The site on this nucleotidyltransferase domain-containing protein from Cytophagia posed a mixed chemical problem. Aromatic side chains lay among acidic ones and beside exposed backbone, so a binder had to cover greasy surface without leaving polar groups unpaired. All structures and binding effects described here were estimated by modeling, and none was tested experimentally.

Target sequence: MTDVQAIIELAKDKLVAVYHPLAIYLFGSYAWGEPNKYSDLDFMIIVNDEDELERPESYRGYEALFGLKMATDLLINRKSDFIKRSLHRSTLHYKIYKEGIKLYGDI

Starting 92-residue minibinder: MRRFRFTLEIEREGEKIRITVRDERGRSITVTADRDNLNYASHQAAIAVVRLIAAELGVPVSEALGGSFRELRRIIREALEKGLSEITVEVN

Structure prediction before any mutation:
């Protein structure tokens, strides 16, 4: 397991513990691009429409990942919002759904 | 809208930098990053800022950040790149 892969796995586990999500996708340069050692890890966290707070917020995730040794970018979407946006080919959500790396769960 | 002012005190220790984020009451949090990794440095300093805001407001950190974490990182990244020793953060 590469150092980056170990970091991705650790981040995924921590985010699962915080959000209890339906799914987590890795996107951005580490999923479909040309990352370098300064690139962010980009995560899309998909939560149940009914099991989360009225407004999902990302700071709990950033706090849980403190000290991870890589910068992260966290997007949290309710399942219904993610699916709706992913139907349109011009959206980041479409690309995440089609080309993202599914780290956890299923929707 | 609330405005918070912080100083950024930067010290080089070989390959690493130490960034001490200090609020107006003198509370501080120090973070460490590789000196050439400003994305990680600004990410960690942003977490320090949110922790200090939480302390000032007397709330959990999850309730302190009213604005975008990405925007806060951007503000800090620019300050580090330009060698600025102070930032102002606005929260709704």

## Design 1: V61I

The binder's loop residue V61 rested against target Y59 and E63. Predicted binding after V61I was about the same. Isoleucine kept those partners, suggesting that its extra carbon fitted but added little. Valine stayed.

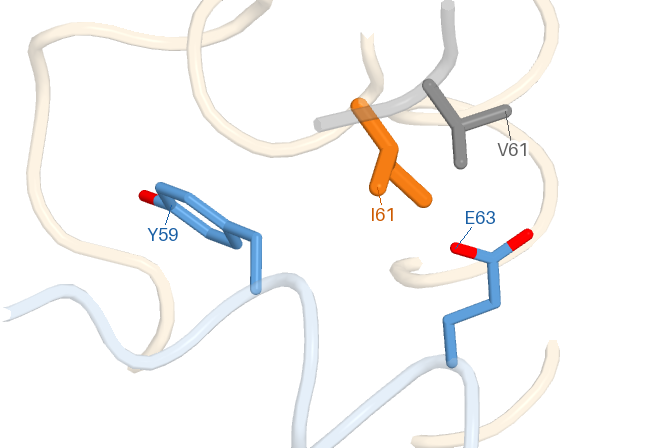
V61I beside target Y59 and E63, with the old side chain gray, the new one orange and target residues blue. Only one of the repeated predictions is pictured each time, with dashes for its possible hydrogen bonds; the text follows the consensus of the predictions, so the two can differ.

## Design 2: I47T

I47, in the binder's first helix, lay against target F66. According to the prediction, I47T made the binder worse at holding the target, and it was dropped. The variant could not be placed reliably, but a smaller, more polar side chain plausibly suited this aromatic surface poorly.

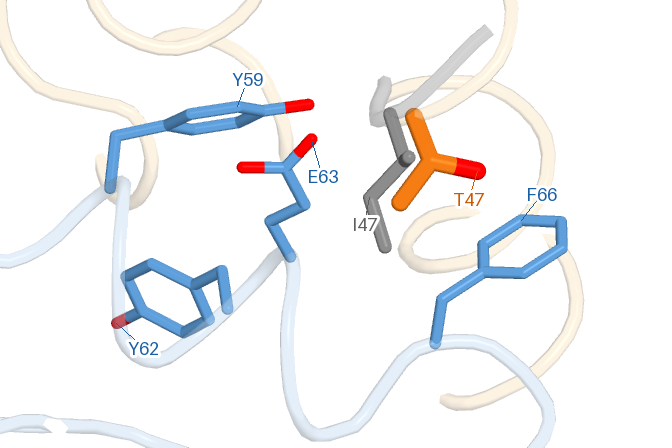
I47T with target Y59, Y62, E63 and F66.

## Design 3: R70F

R70, in the binder's second helix, formed a salt bridge with target D73. Modeled binding by the R70F variant resembled that of the running best. Phenylalanine leaned against D73, while the backbone of binder G67 and F69 gained hydrogen bonds to target Y59, perhaps offsetting the lost charge pair. Arginine was retained.

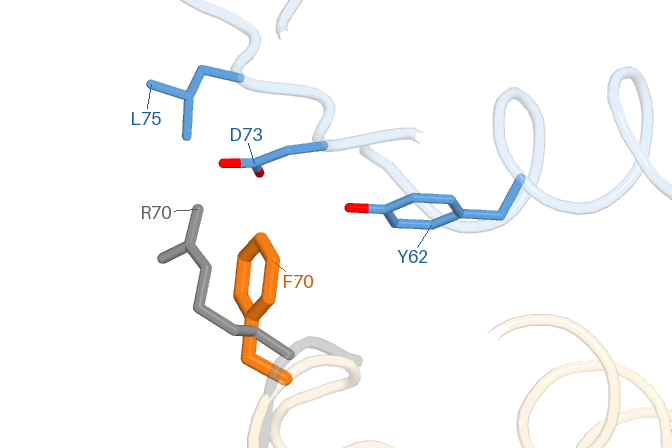
R70F with target Y62, D73 and L75.

## Design 4: R73Q

Binder R73, also in the second helix, made a salt bridge with target D40 and a hydrogen bond to the backbone of target T72. Predicted binding after R73Q was stronger, and this became the running best.

Glutamine made no lasting target contact, so any benefit was probably indirect. The backbone of binder G67 and F69 bonded to target Y59, and binder R70 settled against target D73, although binder V61 left Y59. Those backbone bonds had also appeared with R70F, so they did not fully explain the gain.

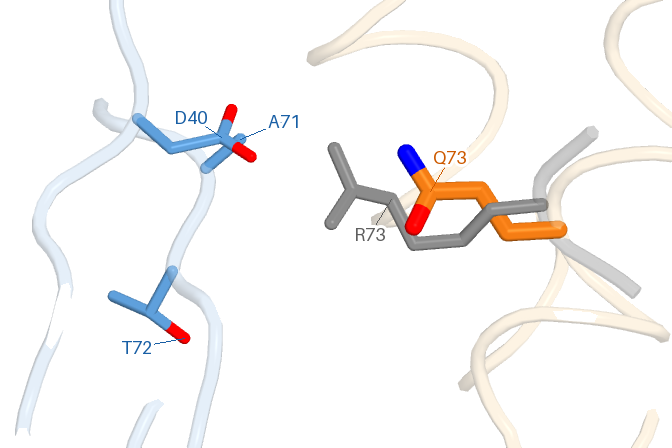
R73Q with target D40, A71 and T72.

## Design 5: I47V

In the running best, binder I47 touched target Y62 and F66. The prediction was that I47V weakened the binder's hold, and isoleucine stayed. Valine reached both rings but presumably filled the space less completely. Together with the threonine result, this suggested that size mattered here even when polarity was unchanged.

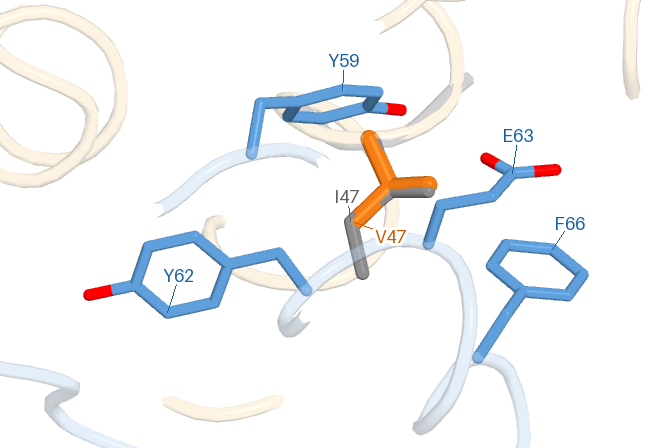
I47V with target Y59, Y62, E63 and F66.

## Design 6: V31M

V31, on the binder's third strand, contacted target F66. The V31M variant was expected to bind much like the running best and was not adopted. Methionine only grazed F66, while binder Q44 gained a hydrogen bond to the backbone of target G67. A longer nonpolar chain seemed tolerable without being useful.

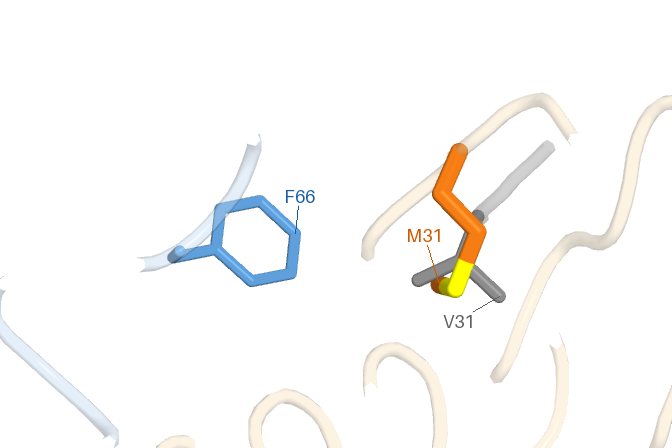
V31M with target F66.

## Design 7: Q44E

Q44, in the binder's first helix, sat against target F66. Computed binding after Q44E was stronger, making this the running best. Glutamate kept the F66 contact and hydrogen-bonded to the backbone of target G67, though binder R51 lost its packing against target E63. A carboxylate is a good acceptor for a backbone NH, which may explain the gain.

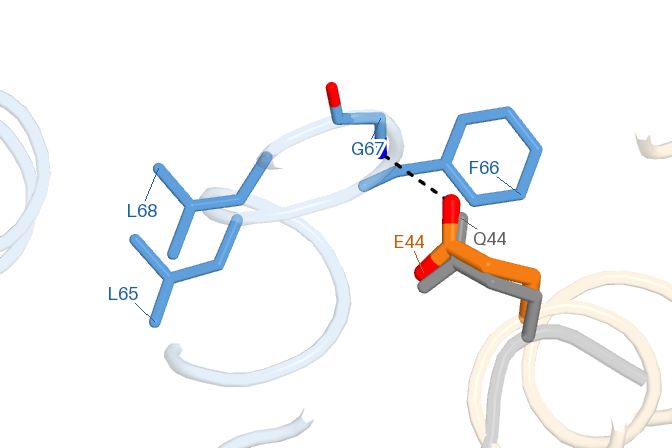
Q44E with target L65, F66, G67 and L68.

## Design 8: Y40R

Y40, early in the binder's first helix, covered target K69, M70 and A71 and hydrogen-bonded to the K69 backbone. According to the prediction, Y40R made the binder far worse at holding the target, and it was discarded. No dependable binding arrangement emerged. A flexible, charged chain probably could not replace the broad ring lying across this loop.

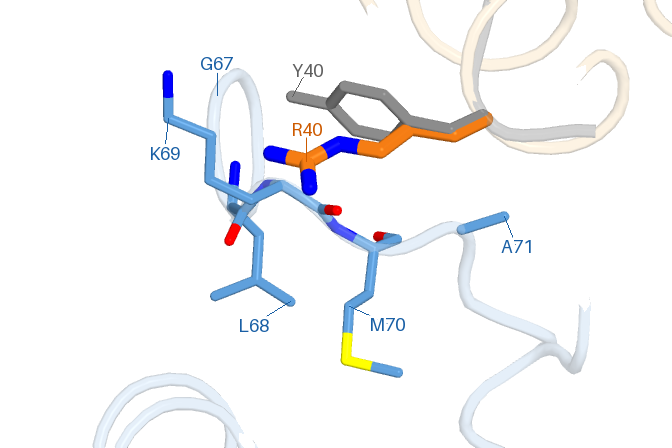
Y40R, laid onto the earlier design's pose, with target G67, L68, K69, M70 and A71.

## Design 9: D36S

The binder's loop residue D36 lay alongside target Y38. Modeled binding by the D36S variant trailed that of the running best, so aspartate stayed. Serine scarcely reached the ring, probably because it was too short, and a new hydrogen bond between binder S62 and target E54 did not appear to compensate.

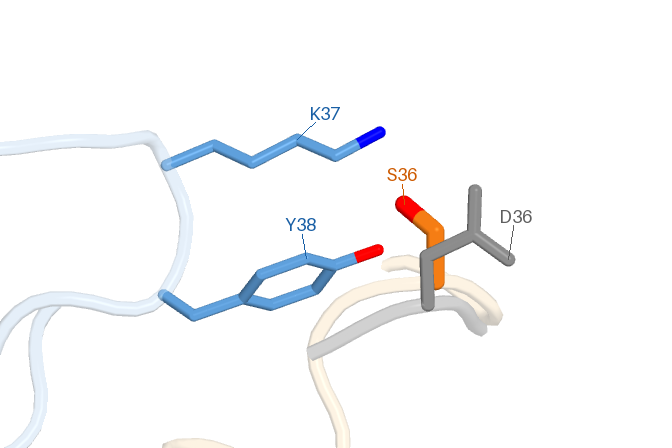
D36S with target K37 and Y38.

## Design 10: V31N

Binder V31 still bordered target F66. Predicted binding after V31N was much weaker, and the substitution was rejected. Asparagine kept the contact and binder S62 bonded to target E54, so the contacts alone did not explain the loss. Since methionine had been tolerated, the likely cost was burying a polar amide or unsettling the binder's strand.

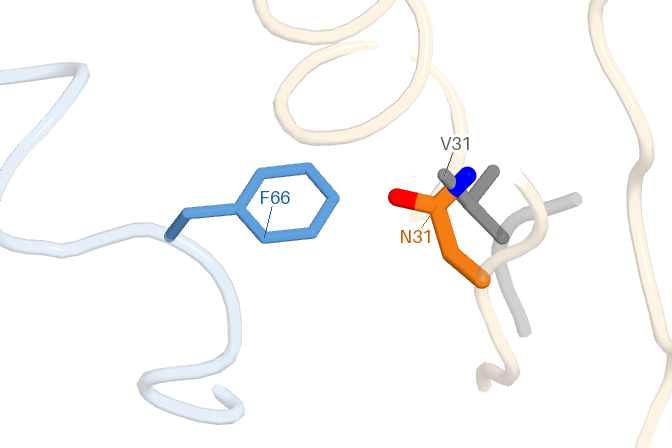
V31N with target F66.

## Design 11: E44M

Binder E44 touched target F66 and hydrogen-bonded to the backbone of target G67. The prediction was that E44M greatly weakened the binder's hold, and glutamate stayed. Modeling gave no trustworthy placement. Methionine has similar reach but accepts hydrogen bonds poorly, so it may have left that backbone unpaired.

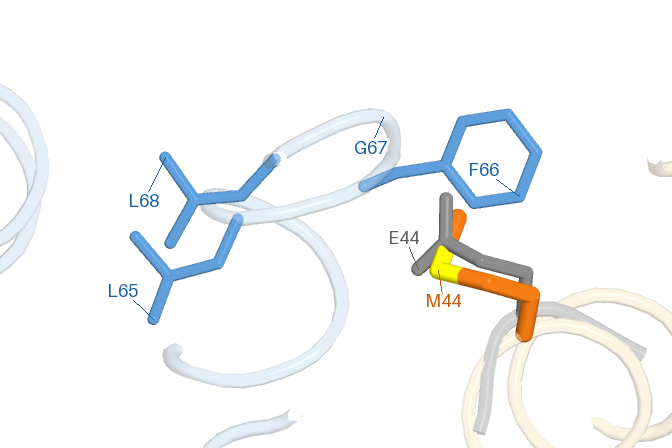
E44M with target L65, F66, G67 and L68.

## Design 12: S68R

S68, in a binder loop, only brushed target Y59. Expected binding by the S68R variant fell below that of the running best, and serine was kept. Arginine's contact with Y59 was just as marginal, leaving the decline unexplained.

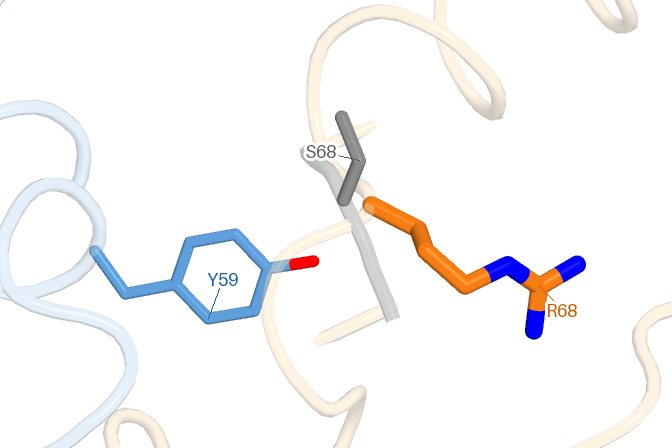
S68R with target Y59.

## Design 13: H43Q

H43, in the binder's first helix, touched target Y62 and A71 and hydrogen-bonded to both the side chain and backbone of target T72. Predicted binding after H43Q was much stronger, and it became the running best.

Glutamine preserved all of these interactions. Elsewhere, binder L65 met target P56, while binder R70 lost a salt bridge to target D40 and its packing against target D73. The flexible amide may have met T72 with better geometry than the rigid ring, though the contacts did not account for so large a gain.

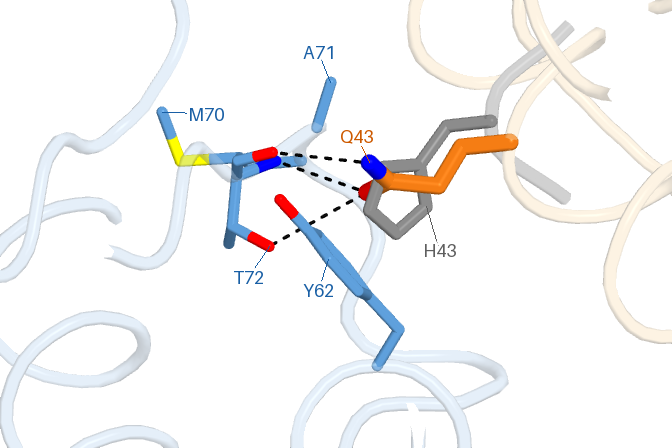
H43Q with target Y62, M70, A71 and T72.

## Design 14: E44D

Binder E44 again lay against target F66 and bonded to the target G67 backbone. According to the prediction, E44D left the binder about as good at holding the target, and it was not carried forward. Aspartate kept both interactions, the backbone of binder T32 bonded to target K69, and binder Y40 reached G67. The carboxylate seemed to matter more than chain length.

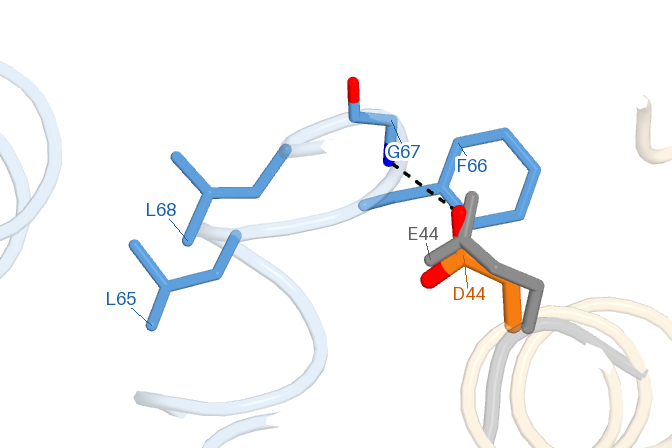
E44D with target L65, F66, G67 and L68.

## Design 15: Y40Q

Binder Y40 spanned target K69, M70 and A71, with a hydrogen bond to the K69 backbone. Modeled binding by the Y40Q variant fell far behind that of the running best, so tyrosine stayed. Glutamine merely rested against K69. Farther away, binder V61 lost target E63, and binder L65 lost target P56 and Y59. As with arginine, removing the ring seemed to unseat the wider interface.

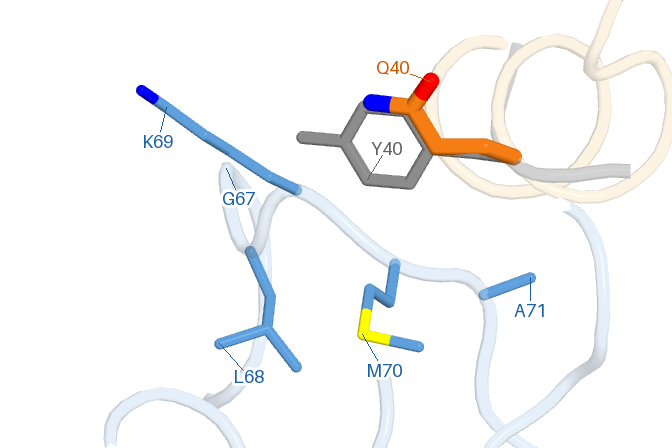
Y40Q with target G67, L68, K69, M70 and A71.

## Design 16: S62R

The binder's loop residue S62 skimmed target E54 and R55. Computed binding after S62R was essentially unchanged, and serine remained. Arginine made only glancing contact with target E54 and Y59, and binder V61 lost target E63. A nearby acid was apparently not enough to secure a salt bridge.

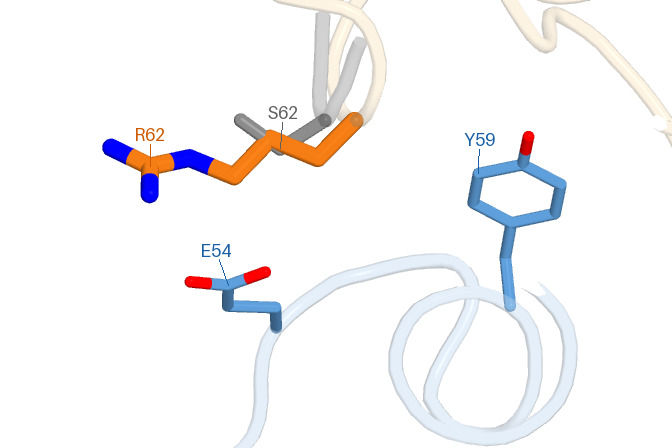
S62R with target E54 and Y59.

## Design 17: E44V

Binder E44 combined contact with target F66 and a hydrogen bond to the target G67 backbone. The prediction was that E44V weakened the binder's hold, and it was set aside. Valine kept F66 but lost the hydrogen bond. Binder R70 regained its contacts with target D40 and D73, while binder L65 left target P56 and Y59. Like methionine, valine suggested that nonpolar contact could not replace a good acceptor here.

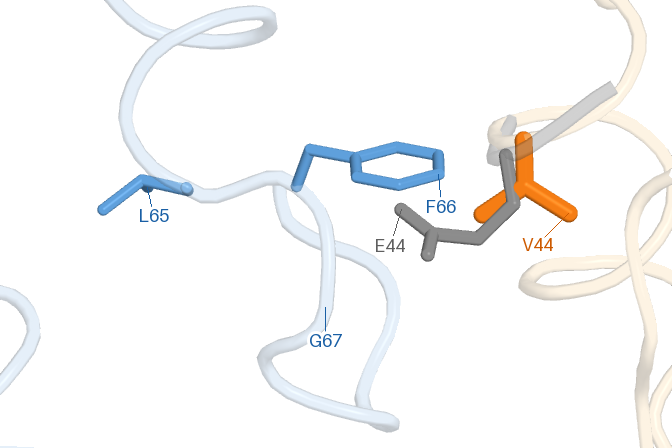
E44V with target L65, F66 and G67.

## What the target wanted from a binder

The best design carried R73Q, Q44E and H43Q. It had a confidently modeled interface and was predicted to bind far better than the starting design.

Final sequence: MRRFRFTLEIEREGEKIRITVRDERGRSITVTADRDNLNYASQEAAIAVVRLIAAELGVPVSEALGGSFRELQRIIREALEKGLSEITVEVN

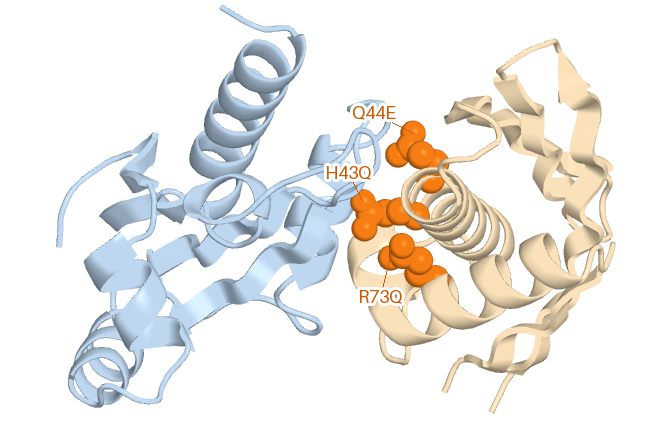
The final complex, with the target pale blue, the binder pale orange and side chains that differ from the start as orange spheres.

The predictions favored an interface carried by the binder's first helix: tyrosine at 40 across target K69 to A71, glutamine at 43 bonding to target T72, a carboxylate at 44 facing the target G67 backbone, and isoleucine at 47 against target Y62 and F66. Around these, they favored a nonpolar residue at binder position 31, aspartate over serine at 36, and glutamine over arginine at 73. Binder V50, L65 and F69 also covered target Y59, and binder R51 paired with target E63, but these were never varied.

The largest predicted losses came from replacing the ring at binder position 40, or placing asparagine at 31 or methionine at 44. Valine at 44, smaller residues at 47 and arginine at 68 were also disfavored, while the substitutions at 61, 62 and 70 made little difference.